The target is the probable chemoreceptor glutamine deamidase CheD from Alphaproteobacteria.

Target sequence: MSEAVIAPRERMIHVGQGEHHVSDAEGVVMTTILGSCIAACIRDPGLGLGGMNHFLLPEGDGGMNEDEARRYGVNAMEILINSLLRAGARRDRLEAKLFGGGAMFDRLRNIGAENAAFAKRFLSAEGIPVVGGDTGGTLARRIRYRPTTGQAMQRLLTDADPSVFTAERKLATPPPAPSGDLELF

Starting minibinder sequence: VKIIELKNDPDLDDDDDDWPYVDDDGTIYFPNKELLELYVKRYEEMGFKVEKEGDTYYAYEDEQ

Co-folded model of the target and the binder:
């Protein structure tokens, strides 16, 4: 009986907005729920080590300009990548999957598409290939990701899930500015 | 233009959760044909154009 087909106990780790997690432990499954937010799932396949974040770009209508909003996105991505590097990942082996970025709410501006475009541009500039994923559309998503194998599972949520919209509405308000910019090592 | 490949893979473990799997090649695999066809309809409802070639569906999103 294959271990890939019948897993022993799995440990589910929820990754909320503004959070990240990395792991090389078999049986860990990282999960999140996304509306307009992005989850980047990044791993080193040579080590069986990976991680997930969950972020959005804050809107700049509260006195925050686009450069400040971009910094929140950059920080979220750099923190995840630096956590992988500190755990022993090699930068030249990293690969990513991206999820989320749905057009939530009847807005004139498609914030989800902007979040997805940022994530793709960031990873391209860092030389990290995006090997899979699903971004955009108009539906929310539930994601499961195995950091040791890179296996990703996605459900499109067809009805409004109040818990998803509640979290996304709270996260659309700009958070306090993060301390300093981080750079990748 | 965004292109997503959607395939049924009967070798997937079809557990009680019925989860689509997103592979490293960018293809989404479905453990049964009923779930695959449900998702084809969902992509069409989101405005994707869906074409079938053999046993594979290709979902195209219009450019922004």
């Amino acid at each position: 009986m294959s271990e890939a087909v019948i897993a022993p106990r799995e440990r589910m780790i929820h990754v909320g907005q503004g959070e990240h997690h990395v792991s090389d432990a078999e049986g860990v499954v990282m999960t999140t729920i996304l509306g307009s937010c992005i989850a980047a799932c990044i791993r080193d396949p040579g080590l069986g080590l990976g991680g997930m974040n969950h972020f959005l770009l804050p809107e700049g209508d509260g006195g925050m300009n686009e450069d400040e909003a971009r910094r929140y996105g950059v920080n979220a991505m750099e923190i995840l990548i630096n956590s992988l590097l500190r755990a022993g990942a090699r930068r030249d082996r990293l690969e990513a999957k991206l999820f989320g970025g749905g057009a939530m709410f009847d807005r004139l501006r498609n914030i989800g598409a902007e979040n997805a475009a940022f994530a793709k541009r960031f990873l391209s500039a860092e030389g990290i290939p995006v090997v899979g994923g699903d971004t955009g559309g108009t539906l929310a998503r539930r994601i499961r990701y195995r950091p040791t194998t890179g296996q990703a599972m996605q459900r499109l949520l067809t009805d409004a899930d109040p818990s998803v919209f509640t979290a996304e509405r709270k996260l659309a308000t700009p958070p306090p500015a993060p301390s300093g910019d981080l750079e990748l090592f | 233009v965004k292109i997503i490949e959607l395939k049924n893979d009967p070798d997937l473990d079809d557990d009680d959760d019925d989860w689509p799997y997103v592979d490293d090649d960018g293809t989404i695999y479905f453990p049964n044909k009923e779930l695959l066809e449900l998702y084809v309809k969902r992509y069409e409802e989101m405005g994707f154009k869906v074409e079938k070639e053999g046993d594979t569906y290709y979902a195209y999103e219009d450019e922004q």

All structures and binding effects here are computed rather than measured, and the predictions may be mistaken.

The first variant changes the starting binder by I28V, in its third strand, where the isoleucine only grazes target D134 and Q154. The I28V form is predicted to grip the target less tightly. It has no reliable placement on the target. Such marginal contacts hardly explain the loss, although the missing methyl group may have supported the binder's own core.

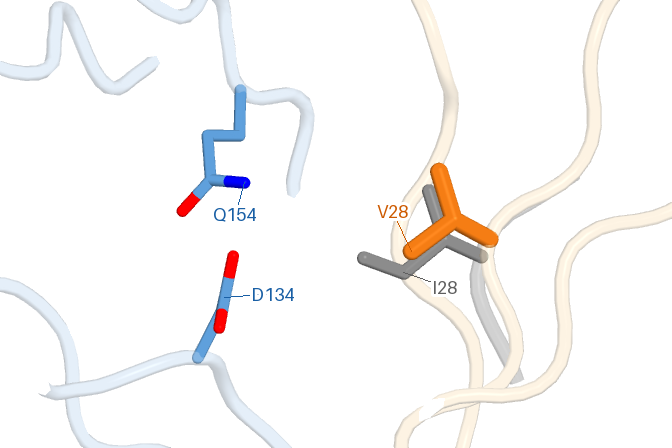
Binder change I28V near target D134 and Q154, with the old side chain gray, the new one orange and target residues blue. Only one of the repeated predictions is pictured each time, with dashes for its possible hydrogen bonds; a bond that most other predictions lack is treated as absent in the text.

D18N and W19E alter neighboring loop positions. Binder D18 brushes target R155, while W19 lies against target R142, R144, M153, Q154 and R155. Against the current lead, still the starting design, predicted binding is weaker. The model cannot place this variant with confidence. Losing the broad indole surface may be costly in this setting, but the two changes are not separated.

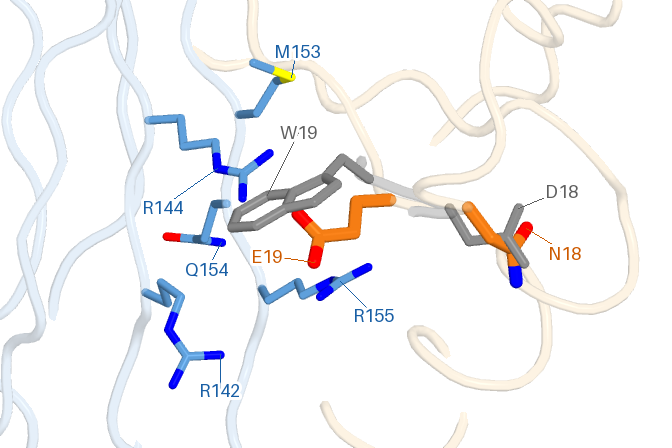
W19E and D18N laid onto the earlier design's pose, near target R142, R144, M153 and R155.

The next variant combines D17G in that loop with Y39T in the binder's helix. D17 forms a salt bridge with target R144 and a backbone hydrogen bond to target R155, and Y39 rests on target L156 and hydrogen-bonds to its backbone. The pair seems to hurt predicted binding. No dependable pose emerges, plausibly because two separate attachment points are trimmed at once.

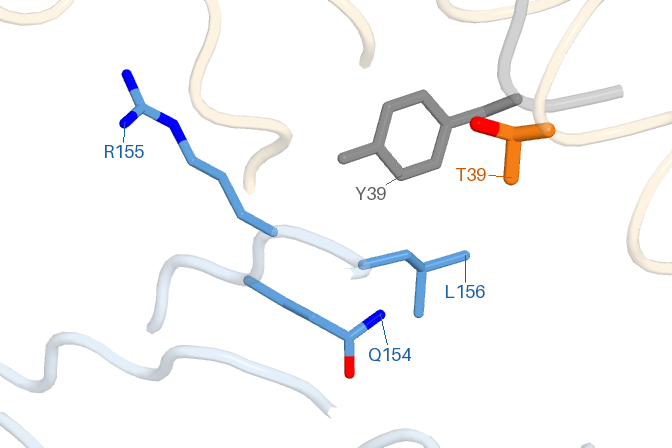
Y39T beside target Q154, R155 and L156.

Two changes are made to the binder, K2I in the first strand and D18N in the loop. K2 forms a salt bridge with target D134 and a hydrogen bond to the backbone of target T135, and D18 lightly contacts target R155. The predicted outcome is an improvement, and this variant becomes the current lead.

Neither new residue holds a steady contact, but the pose shifts. Binder R42 leaves target T158 and pairs with D134, Y39 moves its hydrogen bond from target L156 to Q154, and V22 trades packing against target A152 for G132. Removing the lysine may free the aspartate for the helix, though neither change can be credited alone.

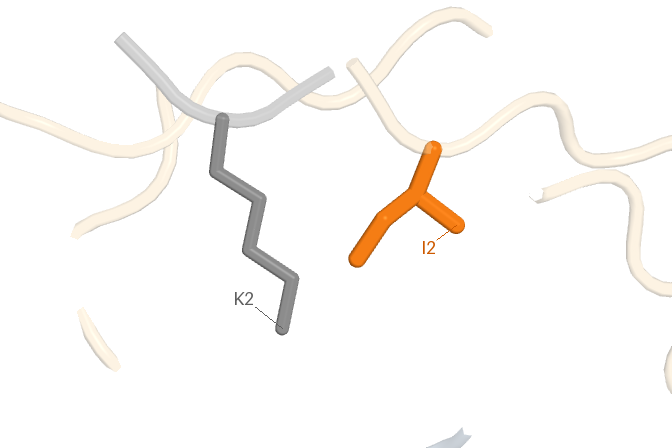
K2I, with the old binder laid onto the new pose and no target residue close enough to draw.

W19E is now made by itself, replacing the loop tryptophan that spreads over target R142, R144 and M153 through R155. The W19E form is predicted to grip the target far less tightly. Its position on the target is uncertain. Glutamate suits the nearby arginines in charge, but this version of the binder apparently depends on the ring's packing to stay seated.

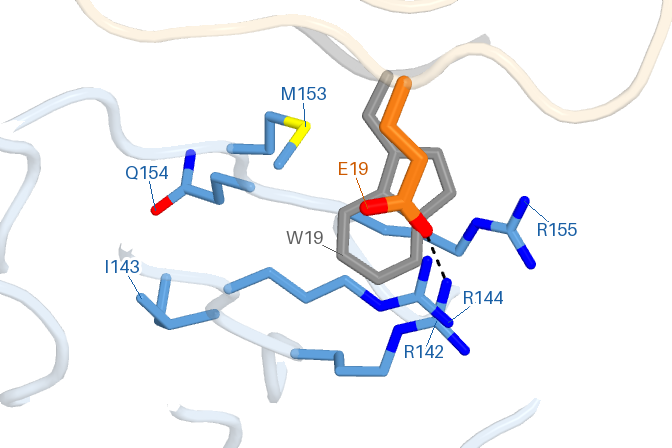
W19E among target R142, R144, M153, Q154 and R155.

W19V replaces the same tryptophan, alongside D24W in the binder's second strand. D24 forms salt bridges with target R43 and K97 and lies close to the like charge of target E95. Compared with the current lead, modelled binding is much weaker. The variant finds no convincing pose. Valine covers less surface than tryptophan, and a bulky ring at position 24 cannot pair with the basic residues, so either change could be responsible.

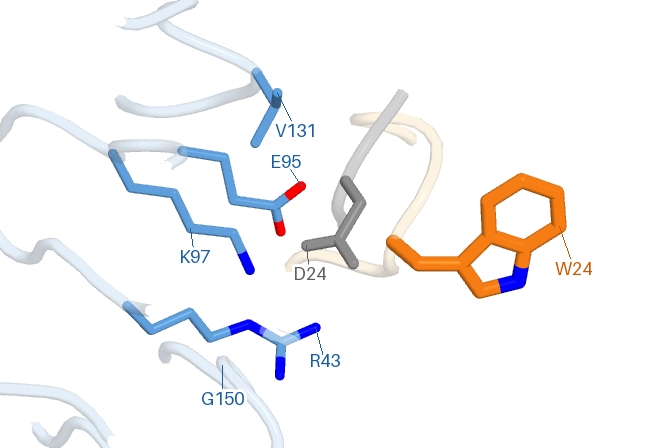
D24W laid onto the earlier design's pose, near target R43, E95, K97 and V131.

V22L lengthens a side chain in the second strand. The binder's valine nestles against target F99, G132 and G133, while its backbone hydrogen-bonds to target K97 and A152. The change seems to hurt predicted binding. Leucine keeps the hydrogen bonds, loses target G132 and reaches A152, M153 and Q154. Despite the wider reach, the site probably fits a compact side chain better, and β-branched valine also favors strand geometry.

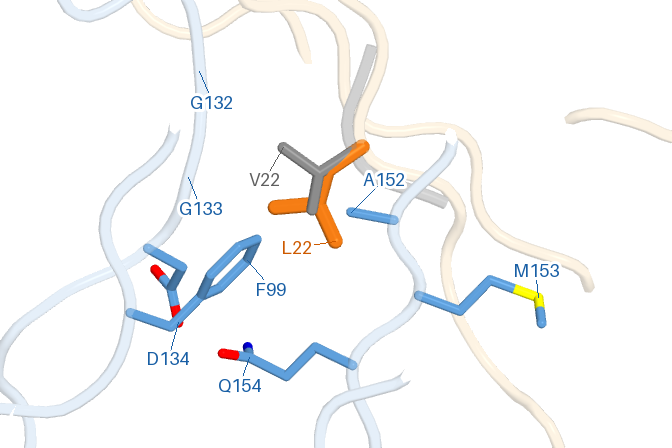
V22L beside target F99, G132, G133, A152, M153 and Q154.

The binder next receives G26M, in the loop after the second strand, where the glycine makes only a backbone hydrogen bond with target V131. The computed outcome is an improvement, and G26M joins the current lead.

Methionine keeps that bond and settles against target V131 and G132. Binder D25 adds its own backbone bond to target V131 and V22 shifts from target G132 back to A152, while D24 loses its salt bridge with target R43. Replacing a flexible glycine may steady the loop for backbone pairing, so the benefit need not come from methionine's packing.

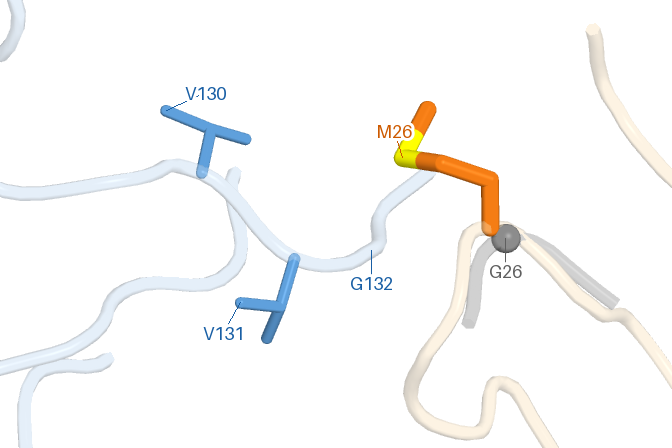
G26M alongside target V130, V131 and G132.

P20A changes the start of the second strand, where the binder's proline shares a backbone hydrogen bond with target Q154. The P20A form is predicted to grip the target more tightly and is carried forward. Alanine makes the same bond, so the contacts do not explain the gain. Without the proline ring, the backbone may adopt a more regular strand shape.

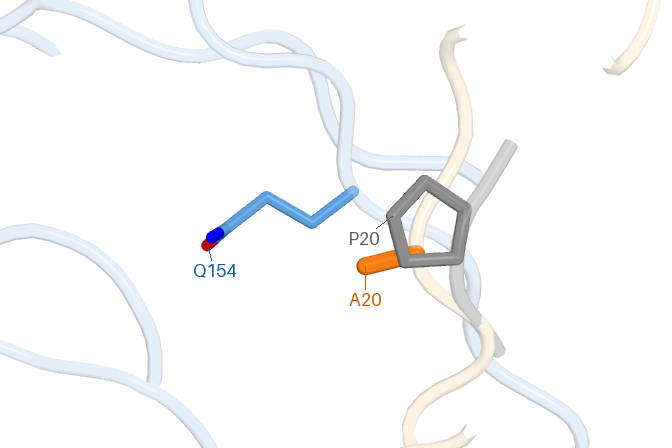
P20A next to target Q154.

D25N and T56I come together. Binder D25, in a loop, bonds to target V131 backbone to backbone, and T56, in the fifth strand, has no lasting target contact. Relative to the current lead, predicted binding is about equivalent, and neither change is kept. N25 preserves the bond, which needs no particular side chain, and I56 does not engage the target. Small rearrangements elsewhere, including a salt bridge from binder D16 to target R155, bring no net benefit.

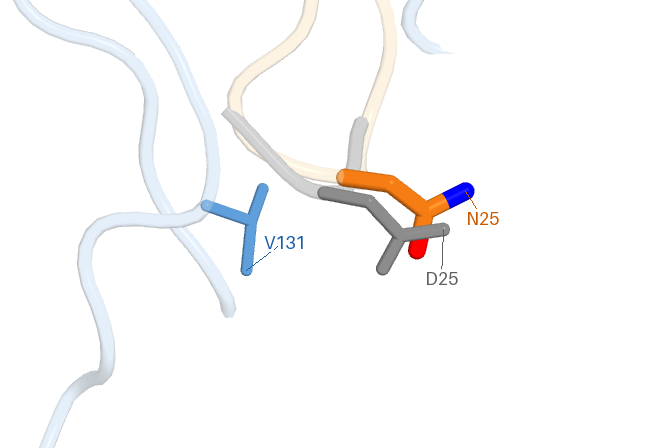
D25N next to target V131.

W19E is made again, now in a lead carrying M26 and A20, where the tryptophan still covers target R142, R144 and M153 through R155. The change seems to matter little for predicted binding, and the lead keeps W19.

E19 forms salt bridges with target R142 and R144 and still touches M153, while binder D16 pairs with target R155. The same change was very costly before G26M and P20A. A likely reading is that those changes secure the strand well enough for charge pairing to substitute for aromatic packing.

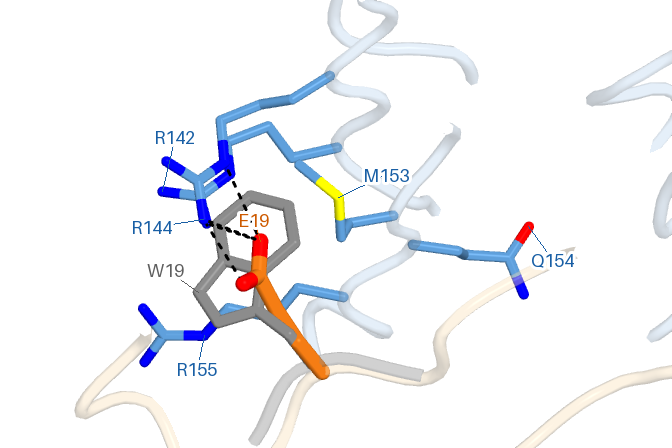
W19E facing target R142, R144, M153, Q154 and R155.

Two further changes are made, N18D in the loop and Y21E in the second strand. Binder N18 now leans on target R155, and Y21 on target M153. The predicted outcome is essentially no change, and the lead stays as it is. D18 adds a salt bridge with target R155 and E21 still reaches M153, while V22 loses contact with target A152. Either both positions are tolerant or their effects offset each other.

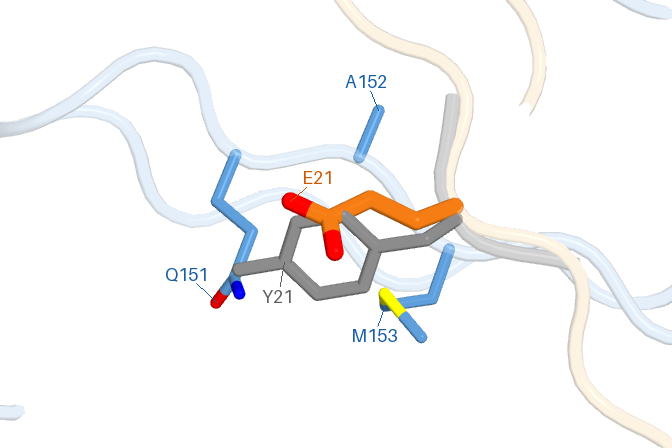
Y21E near target Q151, A152 and M153.

Y43V replaces a helix tyrosine that hydrogen-bonds to target D134. The Y43V form is predicted to hold the target far less tightly. Valine makes no steady contact. Binder Y39 takes over the bond to target D134 but gives up Q154 and L156, and binder R42 also leaves L156. The long, hydroxyl-tipped side chain at position 43 probably satisfies the aspartate and lets its neighbors keep their own partners.

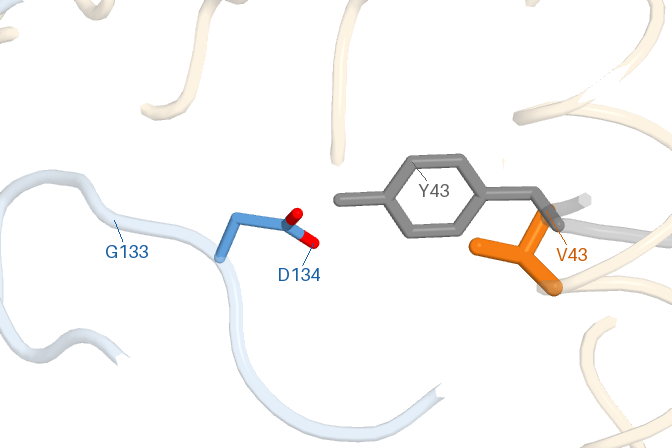
Y43V near target G133 and D134.

V22R and I28T alter the second and third strands. Binder V22 sits against target F99, G133 and A152 with backbone bonds to K97 and A152, and I28 just reaches target G133 and D134. Against the current lead, computed binding is much weaker. The variant cannot be placed reliably. Arginine would bring bulk and charge to a snug site near target K97, and threonine may weaken the binder's core. Their shares are unknown, but both readings agree with V22L and I28V.

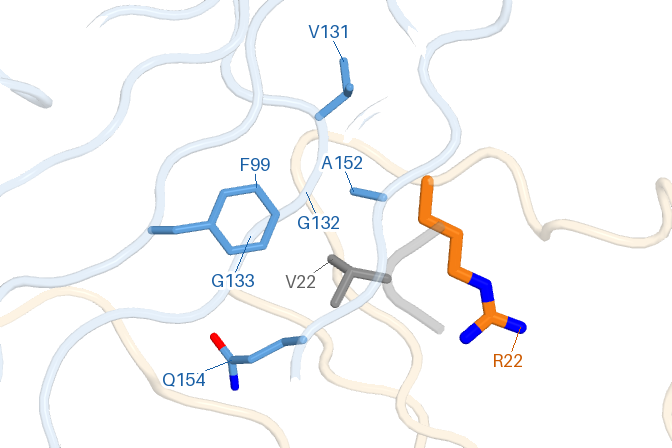
V22R laid onto the earlier design's pose, near target F99, G132, G133 and A152.

Y39T and R42W both lie in the helix. Binder Y39 hydrogen-bonds to target Q154, and both residues touch target L156. Binder R42 also forms a salt bridge with target D134 and a hydrogen bond to the backbone of G136, close to the like charge of R141. The pair seems to hurt predicted binding.

T39 only skims target D134 and L156, while W42 lies across target G137, T138, L139 and L156. Binder I28 and L35 gain packing, and M46 loses target G137. The added nonpolar contact apparently fails to repay the lost polar bonds, though neither change is isolated.

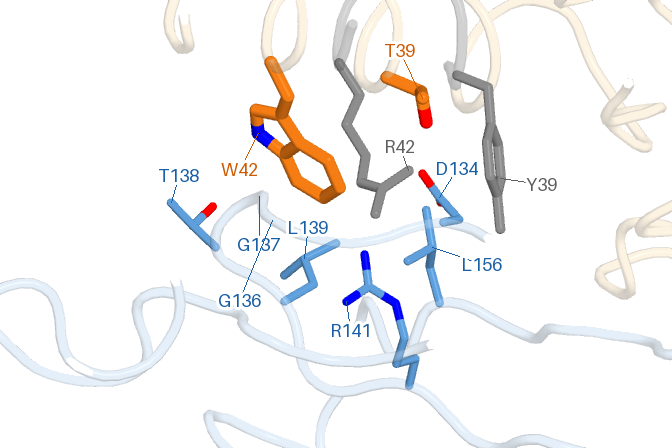
R42W and Y39T near target D134, G136, G137, T138, L139, R141 and L156.

Another change, M26E, replaces the loop methionine that bonds to the backbone of target V131 and rests against V131 and G132. The predicted outcome is about the same binding, and M26 stays. Glutamate retains the backbone bond but loses the packing. This suggests that the earlier gain owed more to replacing glycine than to a hydrophobic side chain.

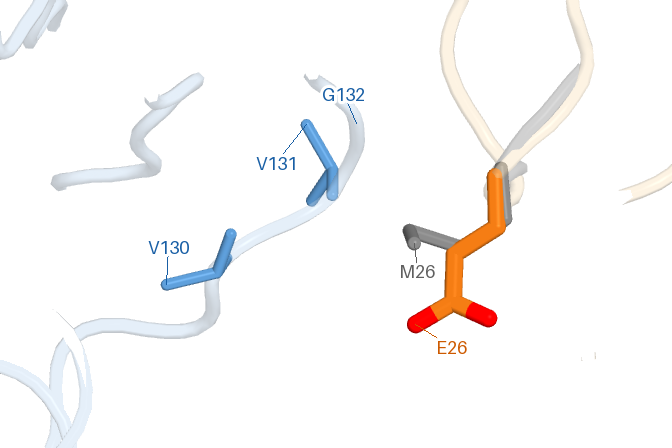
M26E alongside target V130, V131 and G132.

W19E is paired with Y60I. Binder W19 lies over target R142, R144 and M153 through R155, whereas Y60, in the fifth strand, has no steady target contact. This form is predicted to grip the target more tightly and becomes the current lead.

E19 forms salt bridges with target R142 and R144 and touches M153 and Q154. Binder D17 gains a salt bridge with target R144, and V22 loses its packing against target A152. Since W19E alone was neutral in the same lead, Y60I appears to contribute, alone or in combination. I60 does not engage the target, so it may act through the binder's fold.

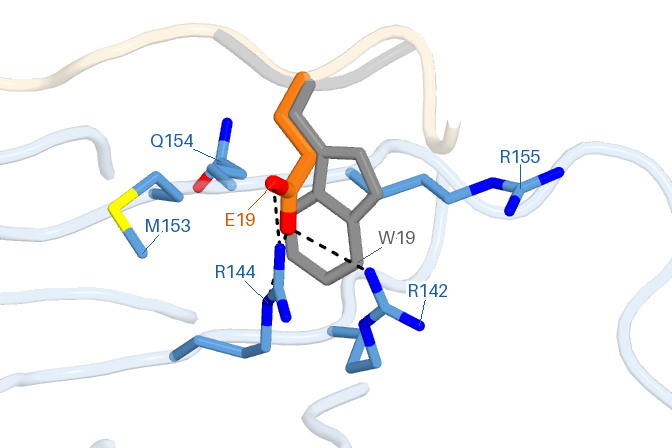
W19E with target R142, R144, M153, Q154 and R155.

V1M changes the binder's N-terminal residue, which has no persistent contact with the target. Set against the current lead, predicted binding is roughly equivalent, and the change is not kept. Methionine is likewise unengaged, as fits a terminus outside the interface.

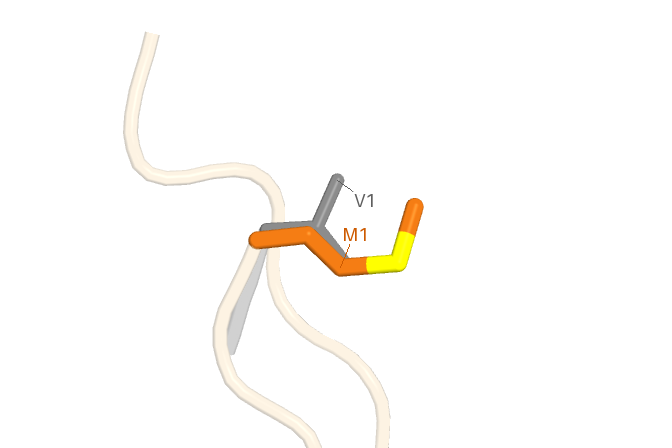
V1M, with no target residue close enough to draw.

The best design overall carries K2I, D18N, W19E, P20A, G26M and Y60I. It is predicted to bind far better than the starting design, and its interface is modelled with confidence.

Final sequence: VIIIELKNDPDLDDDDDNEAYVDDDMTIYFPNKELLELYVKRYEEMGFKVEKEGDTYYAIEDEQ

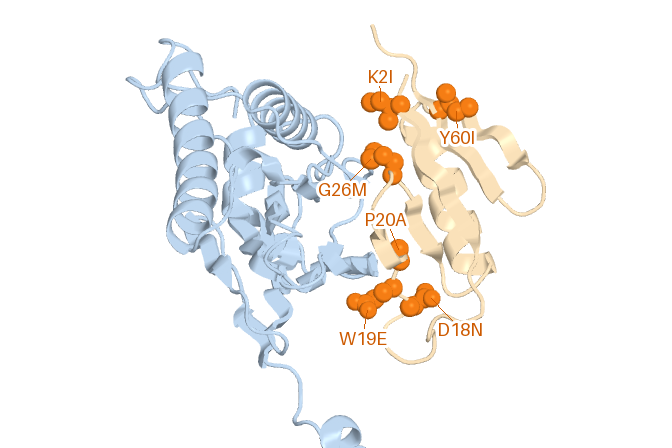
The final complex, with the target pale blue, the binder pale orange and side chains that differ from the start as orange spheres.

For this target, the predictions favor a binder strand and adjoining loop that pair with exposed backbone, through positions 20 and 22 at target Q154 and A152 and positions 25 and 26 at target V131. Alanine is preferred to proline at 20, and either methionine or glutamate appears preferable to glycine at 26. Position 22 favors compact valine against target F99 and G133, with D24 nearby to pair with target K97.

Target R142, R144 and R155 are met by an acidic loop carrying D17 and E19, although glutamate replaces tryptophan at 19 successfully only in designs that already have A20 and M26. On the helix, the predictions favor long polar side chains, with Y43 and R42 engaging target D134 and Y39 spanning target Q154 and L156. They argue against shortening these tyrosines, enlarging residue 22 or trimming I28, and against assuming that a side chain touching more of the target will bind it better.